An aspartate on a helix of the target, met by backbone hydrogen bonds from the binder's CDR2 loop, is the most distinctive residue of this site. The target is a bacterial type II toxin-antitoxin system toxin of the RelE/ParE family, and the binder is a nanobody of 120 residues. All structures and binding effects described here are computed predictions, not measurements.

Target sequence: MAWTTDYTDTALKQLRGLDKQSAKRILDFMDERVSGRDDPRAAGKALTGPLGGLWRYRVGDFRVICDIQDGALRVLVLQLGNRRDIYR

Starting nanobody: QVQLQESGGGLVQPGGSLRLSCAASGSPFSKYYNGWYRQDPGKGRELVALILTGGGTIYAGSVKGRFTISRDNAKNTVYLEMSSLKPEDTAVYYCNADPSGGLGGSDGFWGQGTQVTVSS

The two are predicted to dock like this:
Amino acid sequence: MAWTTDYTDTALKQLRGLDKQSAKRILDFMDERVSGRDDPRAAGKALTGPLGGLWRYRVGDFRVICDIQDGALRVLVLQLGNRRDIYR
Amino acid sequence: QVQLQESGGGLVQPGGSLRLSCAASGSPFSKYYNGWYRQDPGKGRELVALILTGGGTIYAGSVKGRFTISRDNAKNTVYLEMSSLKPEDTAVYYCNADPSGGLGGSDGFWGQGTQVTVSS
Repeated sequence: MAWTTDYTDTALKQLRGLDKQSAKRILDFMDERVSGRDDPRAAGKALTGPLGGLWRYRVGDFRVICDIQDGALRVLVLQLGNRRDIYR
Repeated sequence: QVQLQESGGGLVQPGGSLRLSCAASGSPFSKYYNGWYRQDPGKGRELVALILTGGGTIYAGSVKGRFTISRDNAKNTVYLEMSSLKPEDTAVYYCNADPSGGLGGSDGFWGQGTQVTVSS
């Protein structure tokens, strides 16, 4: 089964706010290691607390918060940013 | 040096469909993020759809479900299939090949643009 990656408008805005190298790292990570793969949970970790039920990928100093939608075979990127700022 | 040529634009009625093509010469498209951007009068270019080097795709919210980007590496061509077109989709559509990544496309190579007009 091949999973797809999708981005919310919020996540796209956050990507546009990053320097190009950082944005490329995040986009390439999702493209190479999540999109077209059969297990989106092979990397990353489940979040707990207020963000319970969501999934987090780590890309260098950045965190990518996702909703893994098994019924649609879709990983939806909800938000992303530097680890110091991502949970705000 | 990469040169890009768009084609497939035109006048179409609301609800209609068009297929845009972007042919590249000089370097393989597969080495770049390839995207379609559009520009309304008086505004900057905005991302419509992007296809990444590994084949992943990104769509602006306003076109999701209606537009499909694809790439034919053998023809060094990127396509934008547009369906359920709305008057709001009226714009000049530009193809981009960007080696530096990101969503702005500012450092990449651009085509000359192709006009899409959606009007009854």

Residues are numbered sequentially along each chain, not by an antibody scheme. The aspartate is target D31, and in the starting design it bonds to the backbone of binder G54 and G56. Binder L52 lies against target L27 and D31, while Y33 of CDR1 rests on target L27 and D28 and hydrogen-bonds to D28 and the backbone of K24.

Binder I58 touches target Y7 and L12. In the framework, G61 bonds through its backbone to target D9, and K64 forms a salt bridge with target D6 and a hydrogen bond to the backbone of Y7. From CDR3, L103 contacts target L12, L15 and R16, and D107 pairs with target K20. Each trial modifies the incumbent, meaning the best design so far, and is compared with it.

Trial 1 makes the CDR3 substitution S100Q, and predicted affinity decreases. The serine only grazes target K20 and K24, whereas the longer glutamine settles against K20. The added contact does not explain the decline, and the starting design remains the incumbent.

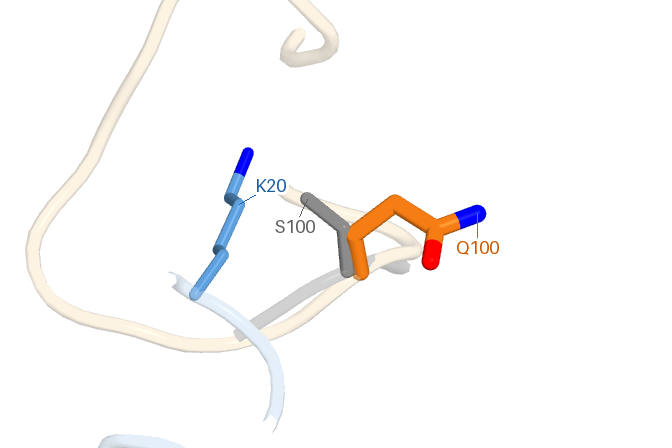
S100Q beside target K20, with the old side chain in gray, the new one in orange and the target's residues in blue. Throughout, dashed lines are the polar contacts of just the one model drawn; only those that persist from model to model count as bonds in the text.

Trial 2 tests S100F, which is predicted to bind worse. The ring lies against target K20, Q21 and K24, but binder L103 loses its contact with target L15. A bulky group among these polar side chains may disturb the seating of the rest of CDR3. The serine stays.

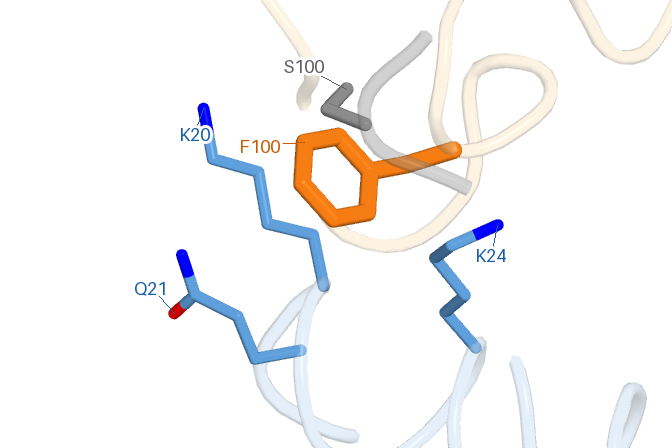
S100F with target K20, Q21 and K24.

Trial 3 combines G54R in CDR2 with P99T in CDR3, and predicted affinity increases. The arginine keeps the glycine's backbone hydrogen bond to target D31 and lays its side chain along D31 and E32, while binder T53 gains a backbone bond to D31. Threonine at 99, like proline, scarcely reaches target K24.

A positive side chain plausibly suits this acidic stretch of helix, despite the like charge of target R37 nearby. The contacts point toward R54, but neither substitution is tested alone, so the credit cannot be assigned. Both are carried forward.

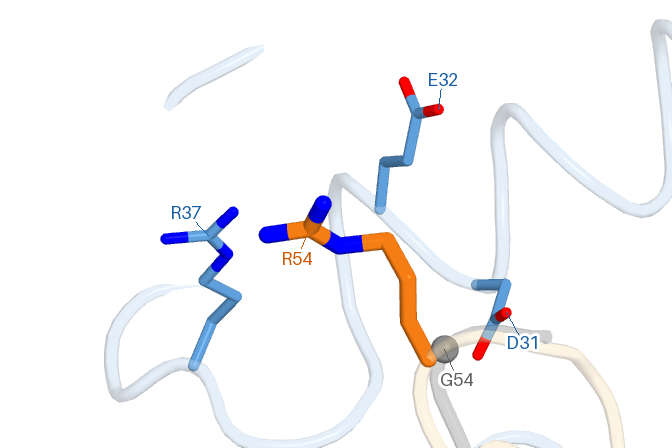
G54R with target D31, E32 and R37.

With L103E in trial 4, predicted affinity decreases sharply. The leucine lies against target L15 and R16, but the glutamate variant cannot be placed on the target with confidence. Although R16 might seem to invite an acid, the likely reading is that this position needs a nonpolar side chain to cover L15 and the aliphatic part of the arginine. The incumbent is unchanged.

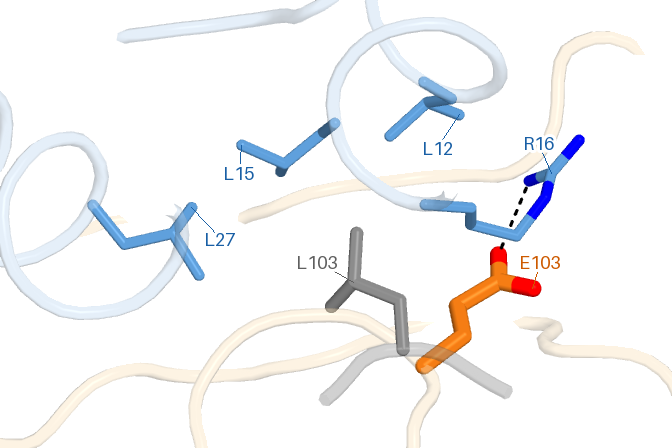
L103E with target L12, L15, R16 and L27.

Trial 5 introduces G56S in CDR2, and the variant is predicted to bind better. Glycine offers target D31 only a backbone hydrogen bond. Serine preserves that bond, adds another through its hydroxyl and sits snugly against the aspartate. A small donor appears well matched to a carboxylate already held close to the loop, and S56 joins the incumbent.

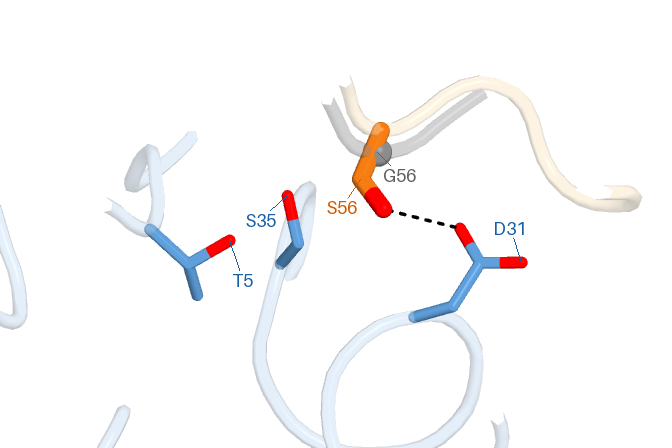
G56S with target T5, D31 and S35.

Trial 6 applies S100Q to this incumbent, and predicted affinity is about the same. Glutamine again turns a glancing approach to target K20 and K24 into firmer contact with K20, while a backbone hydrogen bond from binder G55 to target D31 disappears. The penalty of trial 1 does not recur, but there is no benefit either, and the substitution is dropped.

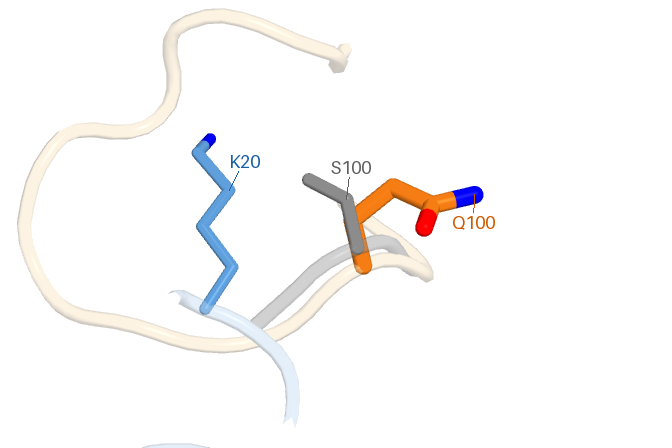
S100Q with target K20.

The pair in trial 7, T53M in CDR2 and G102A in CDR3, is predicted to bind worse. Methionine loses the backbone hydrogen bond that T53 makes to target D31 and only brushes K24 and D31. Alanine rests on target K20, where the glycine is marginally in touch with K20, A23 and K24. The lost bond is a plausible cause, though removing a glycine could also strain CDR3. Neither substitution is kept.

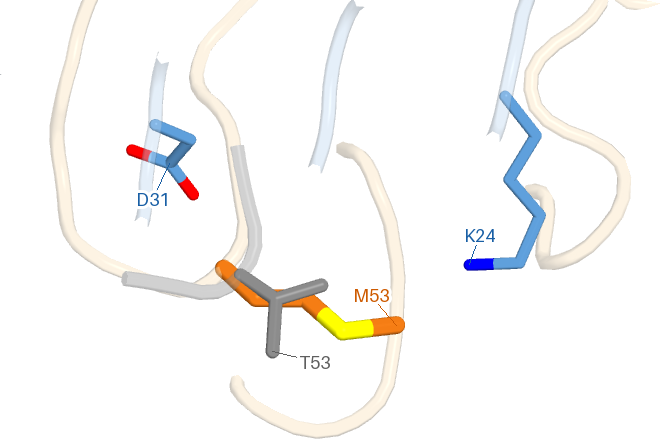
T53M with target K24 and D31.

Trial 8 makes Y33V in CDR1, and predicted affinity decreases by a large margin. The tyrosine covers target L27 and D28 and hydrogen-bonds to D28, whereas the short valine has no lasting contact with the target. Binder L52 also leaves target L27, and binder T53 and R54 lose their backbone bonds to D31.

New contacts appear, with binder L47 on target L12 and binder D98 in a salt bridge with target K20, and binder K64 comes near the like charge of target R74. Together these changes suggest that the nanobody shifts once the tyrosine no longer braces it against the helix. Y33 is retained.

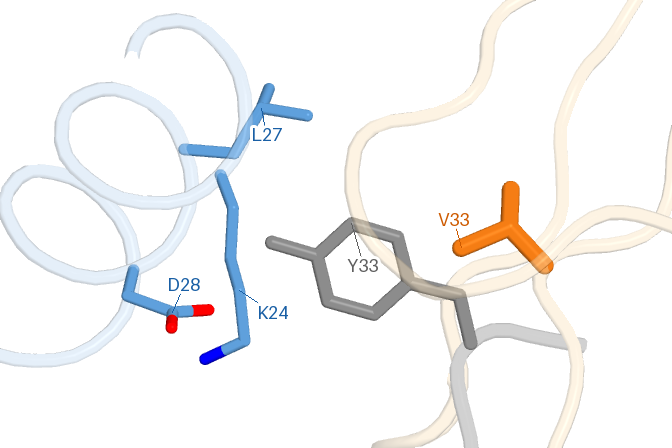
Y33V with target K24, L27 and D28.

For T99W with S100Q in trial 9, predicted affinity is essentially unchanged. Tryptophan, for all its size, makes only the faint contact with target K24 that threonine does, and glutamine here, like serine, just skims K20 and K24. This part of CDR3 seems to lie at the rim of the interface, where extra bulk finds little to hold. The incumbent stands.

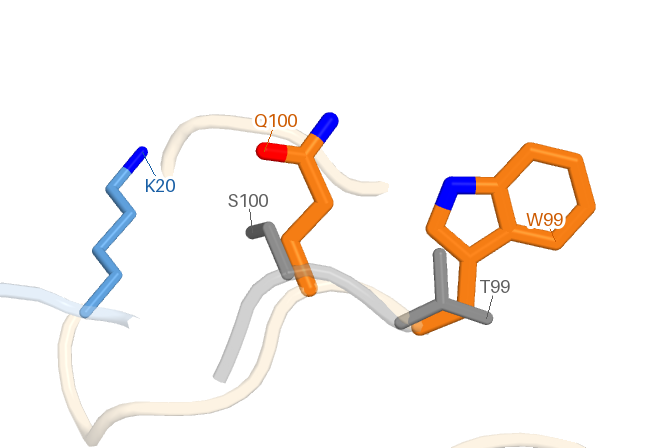
T99W and S100Q with target K20.

Trial 10 pairs L52A in CDR2 with G101L in CDR3, and the result is predicted to bind far worse. In the incumbent, L52 lies on target L27 and D31, and G101 passes lightly by K20 and K24. The variant has no reliable bound arrangement, so its contacts cannot be read. Lost packing at 52, crowding at 101 or both could be responsible, and the pair is discarded.

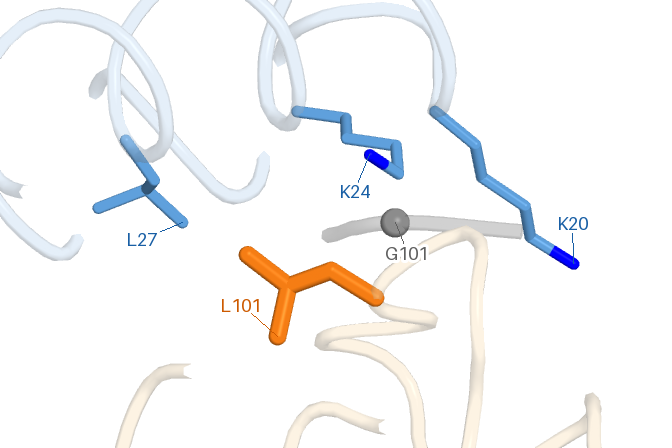
G101L with target K20, K24 and L27.

In trial 11 the substitution is L103I, and predicted affinity increases. Isoleucine keeps the contacts with target L15 and R16, though not the leucine's contact with L12. Elsewhere, binder D107 gains close contact with target K20, and binder S106 loses a hydrogen bond to that lysine.

This exchange does not clearly account for the gain. The beta-branched side chain may seat the loop more favorably while preserving the nonpolar character that glutamate lacks. I103 is carried forward.

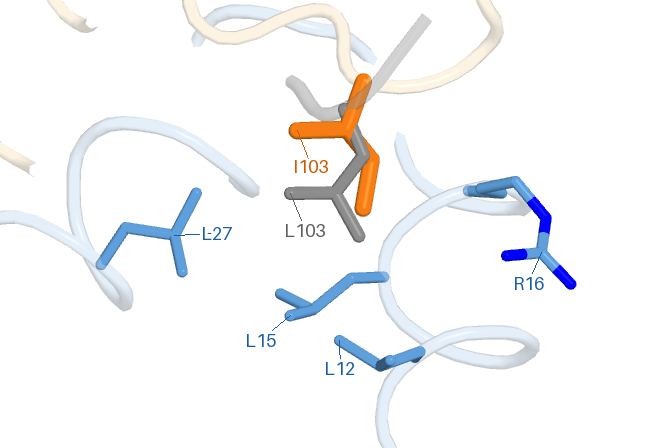
L103I with target L12, L15, R16 and L27.

Trial 12 makes L52Y and S56N together, and predicted affinity decreases steeply. In the incumbent, L52 contacts target L27 and D31 and S56 hydrogen-bonds to D31, but no dependable complex emerges for the variant. Both replacements are larger and may overfill the space around the aspartate, although their effects cannot be separated. Neither is adopted.

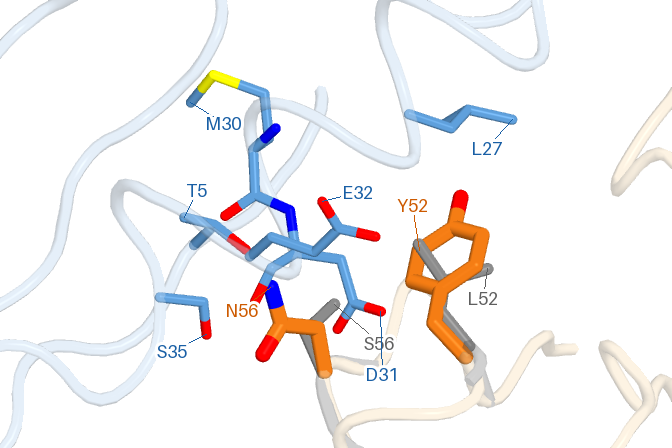
L52Y and S56N, with the variant laid onto the earlier design's pose, beside target T5, L27, M30, D31, E32 and S35.

The G55D variant of trial 13 is predicted to bind worse. Glycine and aspartate alike make only slight contact with target D31, so the contacts offer no direct explanation. An added negative charge near the acidic helix may be repelled, or the CDR2 turn may need the flexibility of glycine. G55 remains.

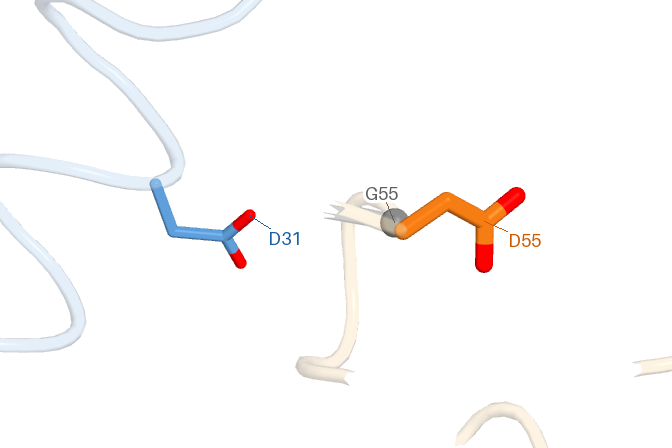
G55D with target D31.

Trial 14 combines S100F and D107E in CDR3, with a large decrease in predicted affinity. Phenylalanine only skirts target K20 and K24, much as serine does K20, Q21 and K24. Glutamate keeps the charge of D107 but loses its salt bridge and close fit with K20, which suggests that side-chain length matters there. Since S100F is also unfavorable alone in trial 2, the loss cannot be assigned wholly to D107E. The incumbent keeps S100 and D107.

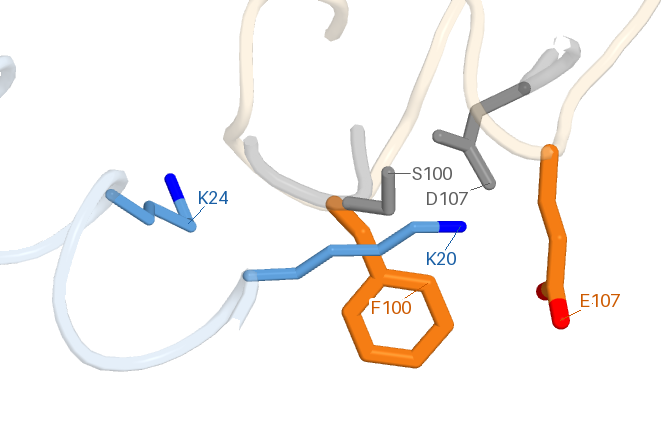
S100F and D107E with target K20 and K24.

Trial 15 is the reversion S56G, and predicted affinity decreases. The backbone bond to target D31 survives, but the hydroxyl's bond and the side-chain packing are gone. Binder S106 regains its hydrogen bond to target K20, evidently without making up the difference. The result mirrors trial 5 and supports a direct contribution from S56, which is kept.

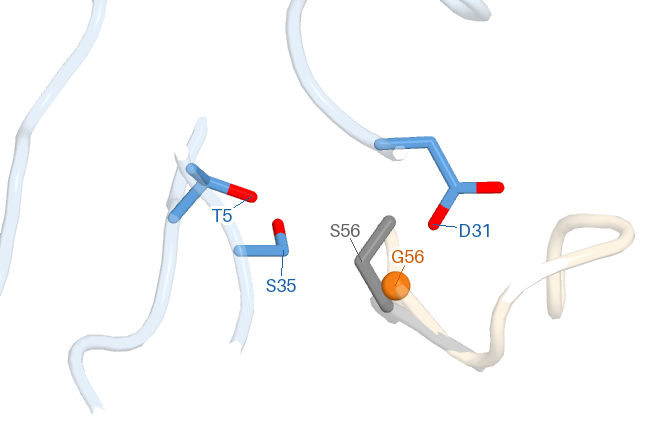
S56G with target T5, D31 and S35.

Carrying I58L and D107Y, the variant in trial 16 is predicted to bind much worse. Leucine at 58 touches target Y7 and L12 just as isoleucine does. Tyrosine at 107 still lies against target K20 but, being uncharged, cannot form the salt bridge. That loss is the more visible cause and echoes trial 14, although an effect of I58L is not excluded. Both substitutions are rejected.

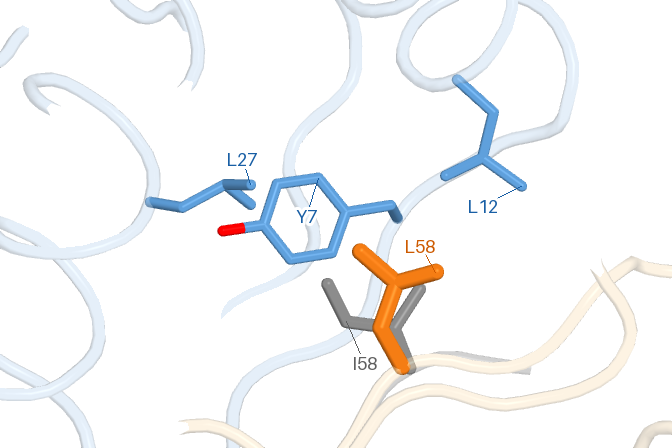
I58L with target Y7, L12 and L27.

Trial 17 tests L52A alone, and predicted affinity decreases greatly. Alanine still touches target D31 but no longer reaches L27. Binder T53 trades its backbone bond to D31 for a side-chain one, and binder Y33 gains a bond to the backbone of target D28. These rearrangements apparently cannot replace the leucine-to-leucine contact. L52A could therefore account for much of the loss in trial 10, leaving the effect of G101L unknown. The incumbent is unchanged.

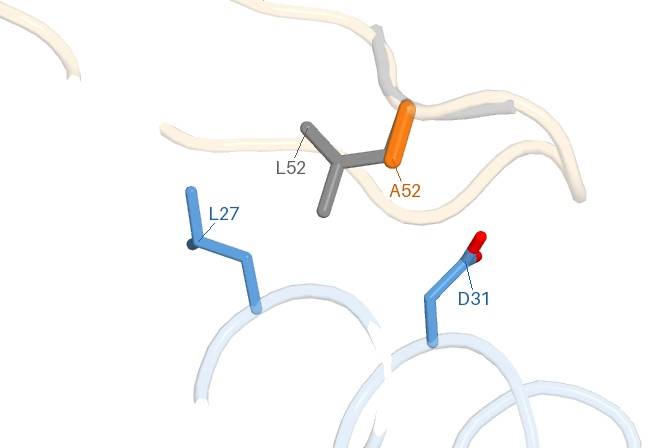
L52A with target L27 and D31.

The best design overall is the incumbent from trial 11, which carries G54R, G56S, P99T and L103I. It is predicted to bind far better than the starting nanobody, and its interface is modelled with confidence.

Final nanobody: QVQLQESGGGLVQPGGSLRLSCAASGSPFSKYYNGWYRQDPGKGRELVALILTRGSTIYAGSVKGRFTISRDNAKNTVYLEMSSLKPEDTAVYYCNADTSGGIGGSDGFWGQGTQVTVSS

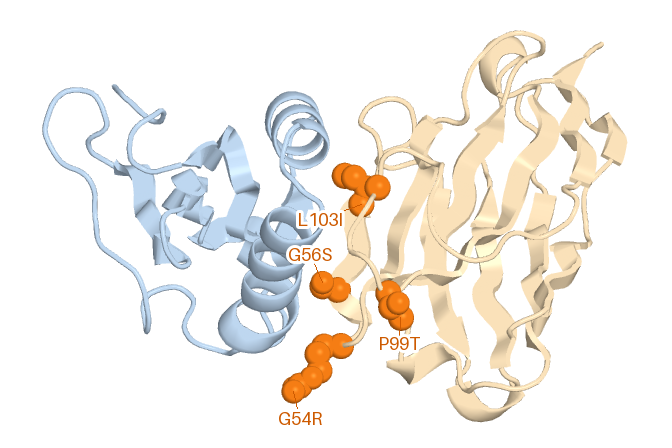
The whole final complex, with the target in pale blue, the binder in pale orange and the side chains that differ from the start as orange spheres.

The predictions favor a binder that surrounds target D31 with hydrogen bonds, from the backbone at positions 53, 54 and 56 and from a small hydroxyl side chain at 56. Arginine at 54 fits alongside target D31 and E32, though its benefit is seen only together with P99T. Target L27 is best covered by leucine at 52 and by tyrosine at 33, which also bonds to D28. Target L15 and R16 call for a nonpolar residue at 103, with isoleucine preferred to leucine, and target K20 appears to want aspartate at 107. Binder I58, G61 and K64 hold the target's N-terminal segment in the final model, but none is varied alone.

The predictions disfavor shrinking the side chains at 33 or 52, removing the serine at 56, and placing an acid at 55 or 103. Variants that lose the salt bridge at 107 or enlarge 52 and 56 together also fare badly, with the caveat that each carries paired substitutions. Larger side chains at 99 to 102 bring no predicted gain in any combination tried, even where they add contact with the target.